Designing a minibinder against a Stage 0 sporulation protein A homolog

The target is the Stage 0 sporulation protein A homolog from Clostridia.

Target sequence: MGVKKGEVLVVDDQLGVRALLSMALKDRGFSVETATNGQEGVDKIKEINSDLVIMDVKMPVKDGVEALYEMKNLYPNTHIIMMTAYSEGYTVEAIKKGGADKFIIKPFDIEYLMNYVDNVFAQKG

Starting binder sequence: MEEKSYERLLKLYRRVVEALAEESNKDDLKTYAKEILRRLDSMSRSELRKNLWKVIDRFAPNDQ

The two are predicted to dock like this:
Amino acid sequence: MGVKKGEVLVVDDQLGVRALLSMALKDRGFSVETATNGQEGVDKIKEINSDLVIMDVKMPVKDGVEALYEMKNLYPNTHIIMMTAYSEGYTVEAIKKGGADKFIIKPFDIEYLMNYVDNVFAQKG
Amino acid sequence: MEEKSYERLLKLYRRVVEALAEESNKDDLKTYAKEILRRLDSMSRSELRKNLWKVIDRFAPNDQ
């Protein structure tokens, strides 16, 4: 019986972050797609209908806060985790207002994040 | 359980650093990655975390 659970979209302009998250998530059994900026992220979620998004705040072209608002307007039930290198009051406030389900600070503990993601999908079963 | 966690991290970080080195066409970045790869097996869990993020930052796309 095939289980196609946990489609995750990773949005970050840094190749290393995309590689780290993609490989760690795939090791946990998730399907992973990547995007390099907020606009590509919005385009991808429309295409693949991701269950969960892990997205950077600071990106060139379109920042993650704008993308967060768009994604939540389109897919209110998609679980969105925001990553930030440095928390600022306005940024954290905007993330909360945009409906993000969690935010984390870079550099983060990859094991902690993977366990969190596992728990999100376990709650659905 | 806990020792498998360290070994999984080491394997993961090695794969990431190898992928970054393969994607780069810059000799200095490839050399940097190879030096990190040589040392990975001797790093503690906290050293792995710190060095991985240093490698990620070194390969940031602002070289474009």
């Amino acid at each position: 019986m095939g289980v196609k659970k946990g489609e995750v979209l990773v949005v970050d302009d840094q190749l290393g972050v995309r590689a780290l998250l993609s490989m760690a998530l795939k090791d946990r059994g998730f399907s992973v797609e990547t995007a390099t900026n907020g606009q590509e992220g919005v385009d991808k979620i429309k295409e693949i209908n991701s269950d969960l998004v892990i997205m950077d705040v600071k990106m060139p072209v379109k920042d993650g806060v704008e993308a967060l608002y768009e994604m939540k307007n389109l897919y209110p039930n998609t679980h969105i985790i925001m990553m930030t290198a440095y928390s600022e009051g306005y940024t954290v406030e905007a993330i909360k207002k945009g409906g993000a389900d969690k935010f984390i600070i870079k550099p983060f503990d990859i094991e902690y994040l993977m366990n969190y993601v596992d728990n999100v999908f376990a709650q659905k079963g | 359980m806990e020792e498998k966690s360290y070994e999984r991290l080491l394997k993961l970080y090695r794969r990431v650093v190898e992928a970054l080195a393969e994607e780069s066409n810059k000799d200095d970045l490839k050399t940097y990655a190879k030096e990190i790869l040589r040392r990975l097996d001797s790093m503690s869990r906290s050293e792995l975390r710190k060095n991985l993020w240093k490698v990620i930052d070194r390969f940031a796309p602002n070289d474009q």

All structures and binding outcomes here are computed predictions, not measurements.

Does a mutant carrying S5L, R49K and D57F bind more tightly than the starting binder, our first template?

Result: No, predicted binding is far weaker. In the template, Ser5 in helix 1 hydrogen-bonds to target Glu111, while in helix 3 Arg49 forms a salt bridge with target Asp109 and Asp57 hydrogen-bonds to target Gln14. Leucine and phenylalanine side chains cannot make those hydrogen bonds, but the mutant cannot be placed reliably, so the cause is uncertain.

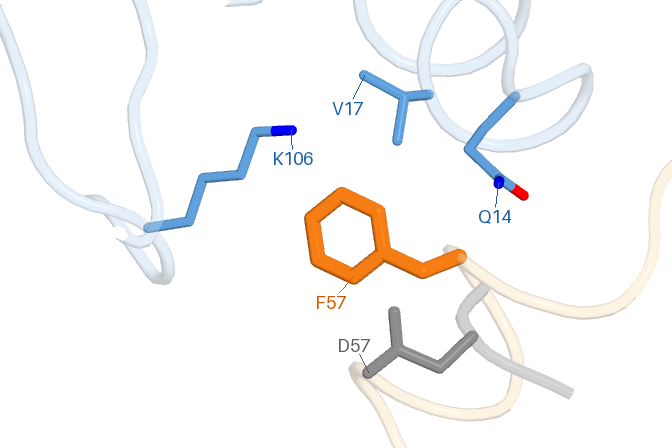
D57F beside target Gln14, Val17 and Lys106, with the old side chain gray, the new one orange and target residues blue. Throughout, dashed lines are the polar contacts of just the one model drawn; the text counts only contacts that most of the models share.

Does S44T help or harm binding?

Result: Neither, by prediction, and the template stays. This binder loop position makes no lasting target contact as either serine or the slightly bulkier threonine.

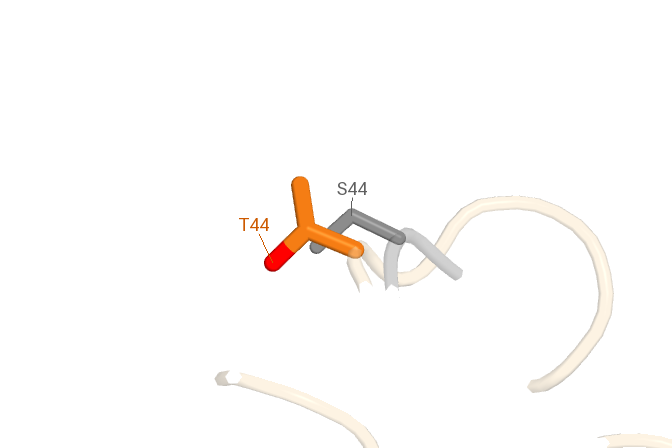
S44T, with no target residue near enough to draw.

Would L12T, L20F and L52P make the binder better?

Result: Probably not; it looks far worse, with no dependable binding arrangement. Binder Leu12 normally nestles among target Leu20, Met23, Ala24 and Ile110, a greasy patch ill suited to polar threonine. Binder Leu20 lies against target Leu15 and Gly16, where phenylalanine may crowd. Binder Leu52 meets target Leu20, and proline there could distort helix 3.

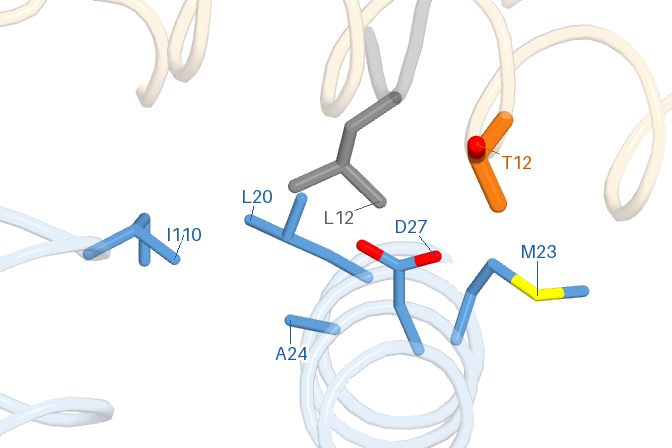
L12T among target Leu20, Met23, Ala24, Asp27 and Ile110.

How do S5R, L12W and V16M alter the interaction?

Result: The predicted interaction is greatly diminished, and the mutant's placement is uncertain. Besides changing the partner of target Glu111, these replacements enlarge binder Leu12 and Val16, the latter resting on target Ala19 and Leu20. The added bulk may keep helix 1 from seating.

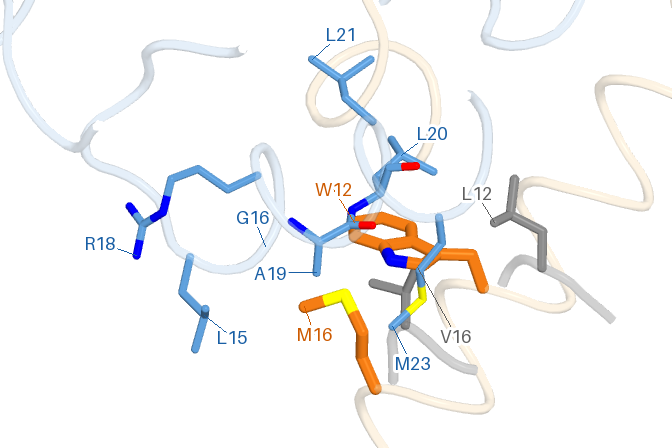
L12W and V16M laid onto the template's pose, near target Ala19, Leu20 and Met23.

Should we worry about what Y13R, R49H and A60N do to binding?

Result: Yes, binding is predicted to worsen sharply, and no trustworthy complex emerges. Binder Tyr13 covers target Leu20 and Ile110, so arginine would bring charge to a hydrophobic surface. Histidine would probably give up the salt bridge to target Asp109, while binder Ala60 only grazes target Gln14. Their effects cannot be separated.

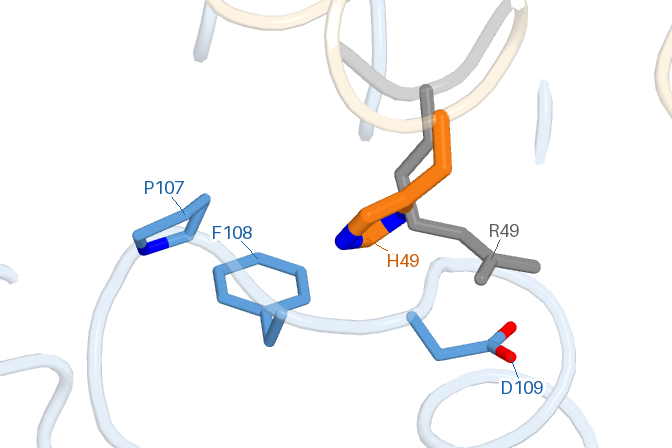
R49H beside target Pro107, Phe108 and Asp109.

Does the mutant with L9Y, L12W and I56L bind more tightly than the template?

Result: No, computed binding is much weaker, with no settled placement. In the template, Leu9 brushes target Ile110 and Glu111, and Ile56 lies against target Gly16, where shape probably matters. Both mutants containing L12W fare badly, suggesting that tryptophan overfills the patch around target Met23, though neither isolates it.

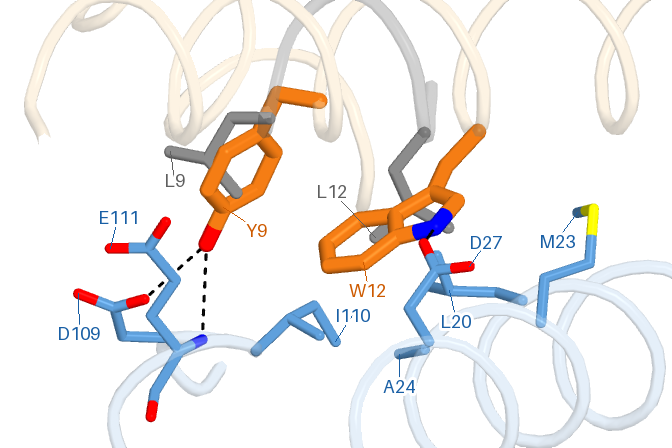
L12W and L9Y near target Leu20, Met23, Ile110 and Glu111.

Do R15I, L20P and E23M help or harm binding?

Result: They harm predicted binding severely, leaving the new contacts unclear. Isoleucine cannot keep binder Arg15's salt bridge to target Asp27. Proline may also bend helix 1 just where binder Leu20 and Glu23 meet target Leu15.

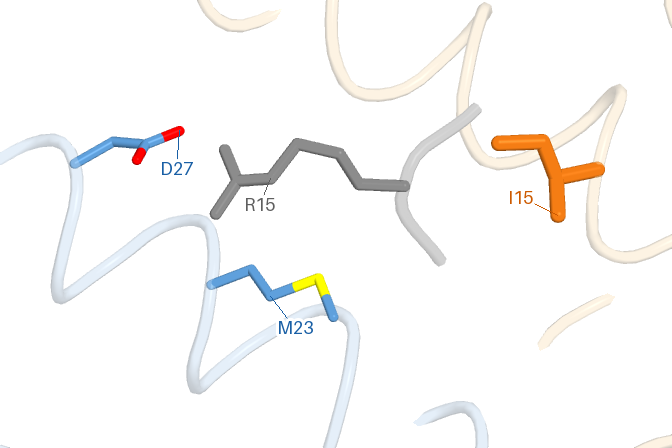
R15I laid onto the template's pose, beside target Met23 and Asp27.

Would S5R, R49N and P61E make the binder better?

Result: Probably, yes; predicted binding improves, and this mutant becomes the template. Binder Arg5 only skims target Glu111, Asn49 trades the salt bridge for light contact with target Phe108 and Asp109, and Glu61 loses proline's packing against target Asp13 and Gln14. These thinner contacts do not explain the gain, but they show that the bridge to target Asp109 is dispensable here.

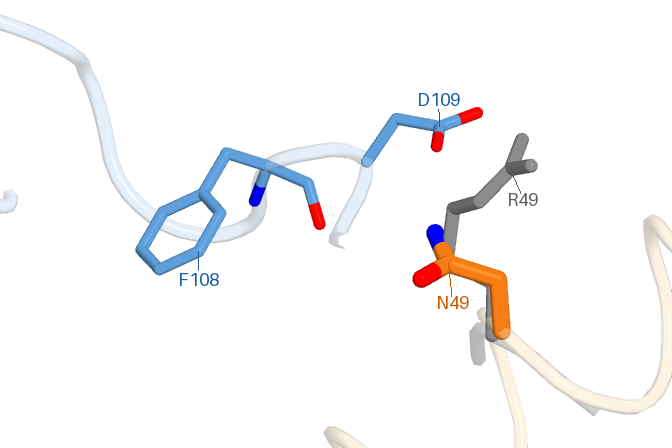
R49N beside target Phe108 and Asp109.

How do E23I, R45H and W53V alter the interaction?

Result: The modelled interaction is greatly diminished. Binder Trp53, in helix 3, spreads across target Val17, Leu20, Lys106, Pro107 and Phe108 and hydrogen-bonds to the Phe108 backbone. Valine, lacking the broad ring and its NH, retains only target Pro107. That seems the likeliest cause, since binder Ile23 still meets target Leu15 and His45 loses only faint contacts. New interactions elsewhere, including a salt bridge from binder Arg5 to target Asp109, do not compensate.

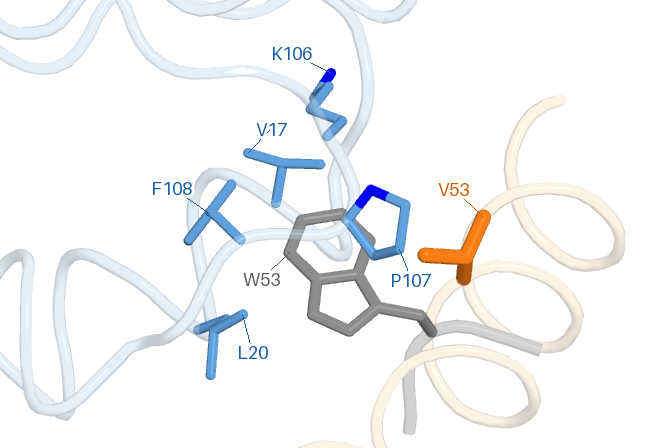
W53V among target Val17, Leu20, Lys106, Pro107 and Phe108.

Should we worry about what K11S, A19H and D57N do to binding?

Result: No, they are expected to enhance it, and all three enter the template. In helix 1, binder Ala19 scarcely reaches target Met23, whereas histidine rests against both target Leu15 and Met23, although binder Arg15 loses its own Met23 contact. Binder position 11 still has no steady partner, and position 57 still just brushes target Gln14. The ring's greater reach is a plausible explanation, though it is not tested alone.

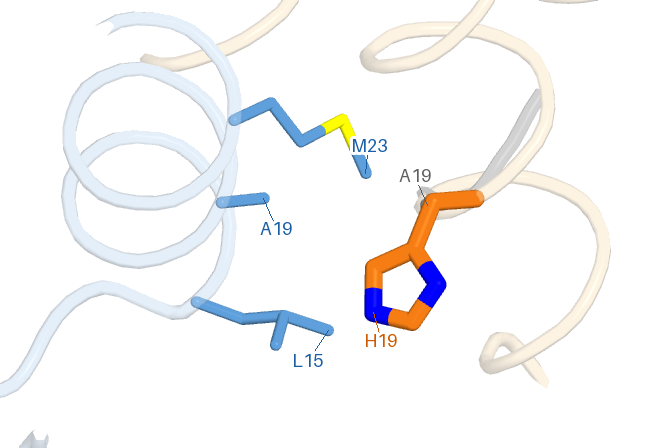
A19H beside target Leu15, Ala19 and Met23.

Does the mutant with R5E, Y13F and L52F bind more tightly than the template?

Result: No, predicted binding is weaker. Binder Glu5 puts negative charge near target Asp109 and Glu111, which probably repel it. Binder Phe13, lacking tyrosine's hydroxyl, makes only slight contact with target Leu20 and Ile110. Binder Phe52 keeps the contact with target Leu20, while Trp53 loses target Val17. Charge and looser packing may both contribute.

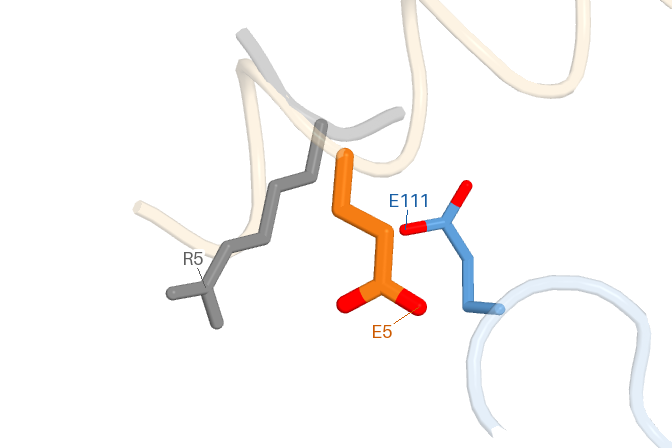
R5E beside target Glu111.

Does R14S help or harm binding?

Result: Neither, really, in the prediction, so it is not kept. Although binder position 14 lies between interface residues in helix 1, neither arginine nor serine engages the target steadily.

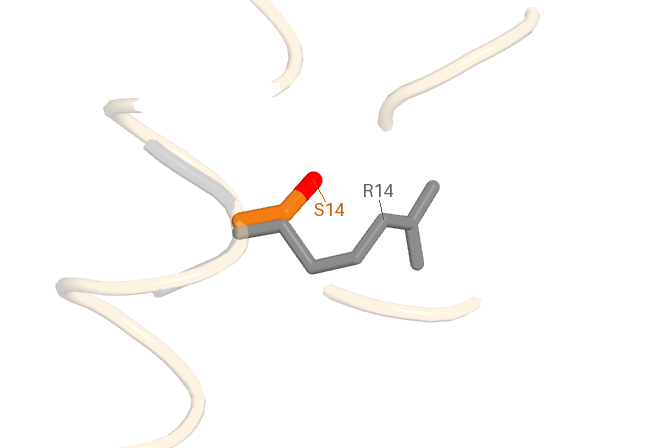
R14S, with no target residue near enough to draw.

Would L9Y, L12I and Y13W make the binder better?

Result: Probably not; predicted binding looks far worse. Binder Tyr9 gains packing against target Ile110, and Arg15 regains target Met23. However, binder Ile12 keeps only target Ala24, Trp13 keeps only target Leu20, and Leu52 loses that same leucine. Isoleucine branches nearer the backbone than leucine, so it may fit this patch poorly despite being similarly hydrophobic.

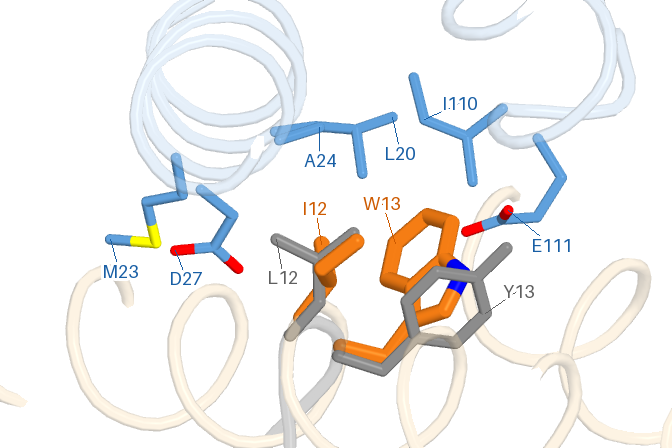
L12I and Y13W near target Leu20, Met23, Ala24 and Ile110.

How does L52I alter the interaction?

Result: The predicted interaction is enhanced, and the replacement joins the template. Binder Ile52 gives up leucine's contact with target Leu20, but binder Ile56, one turn along helix 3, takes it over, while Trp53 loses target Val17. The gain belongs to this single replacement, perhaps because it lets neighbouring side chains settle more favourably.

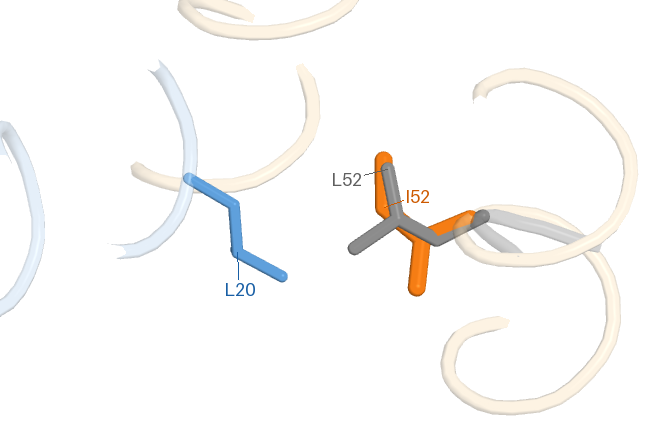
L52I beside target Leu20.

Should we worry about what R15I, R45A and N49H do to binding?

Result: Yes, binding is predicted to worsen greatly. Binder Ile15 touches target Met23 but forfeits the salt bridge to target Asp27. Binder Ala45 loses a glancing contact with target Glu111, and His49 leans on target Phe108 where asparagine brushed Asp109. Removing two positive charges near acidic target residues may outweigh the added packing.

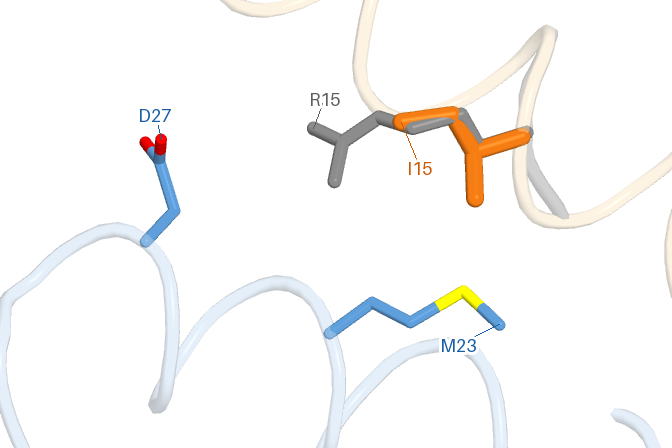
R15I beside target Met23 and Asp27.

Does the E7R mutant bind more tightly than the template?

Result: No, computed binding is essentially unchanged, and the template stays. Binder position 7 in helix 1 has no stable target contact with either charge, which probably explains the indifference.

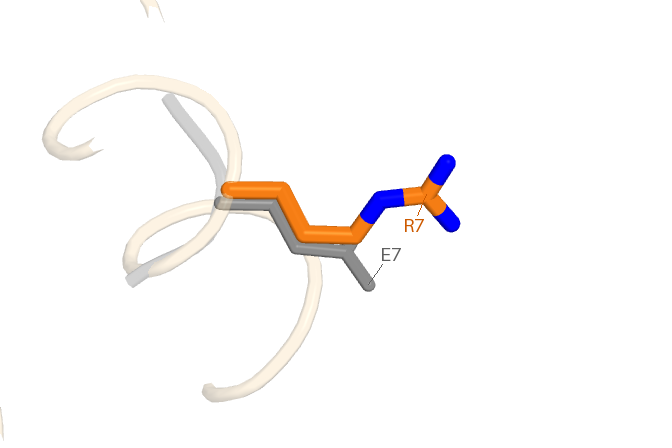
E7R, with no target residue near enough to draw.

The best design carries S5R, K11S, A19H, R49N, L52I, D57N and P61E, and is predicted to bind far better than the starting binder.

Final sequence: MEEKRYERLLSLYRRVVEHLAEESNKDDLKTYAKEILRRLDSMSRSELNKNIWKVINRFAENDQ

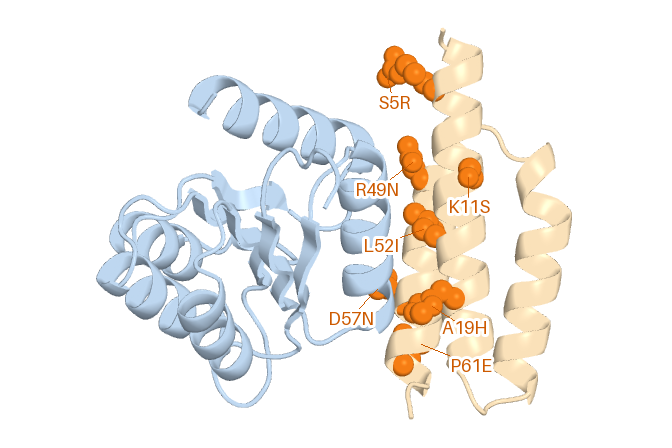
The final complex, with the target pale blue, the binder pale orange and side chains that differ from the start as orange spheres.

What, then, does this target want? The predictions favour well-fitted hydrophobic side chains along binder helix 1: Leu12, Tyr13 and Val16 around target Leu20, and binder Leu20 against target Leu15 and Gly16. Binder His19 extends that surface to target Met23. On helix 3, they favour Trp53 against target Lys106 to Phe108, with its backbone hydrogen bond, and Ile56 against target Gly16 and Leu20, with isoleucine preferred over leucine at binder position 52. At the edges they favour positive charge, with binder Arg5 and Arg15 forming salt bridges to target Glu111 and Asp27 in the final complex.

The predictions argue against reshaping binder Leu12 or Tyr13, shrinking Trp53, removing Arg15, putting proline within the contacting helices, or placing an acid near target Asp109 and Glu111. Each of these cautions is inferred from mutants with several replacements.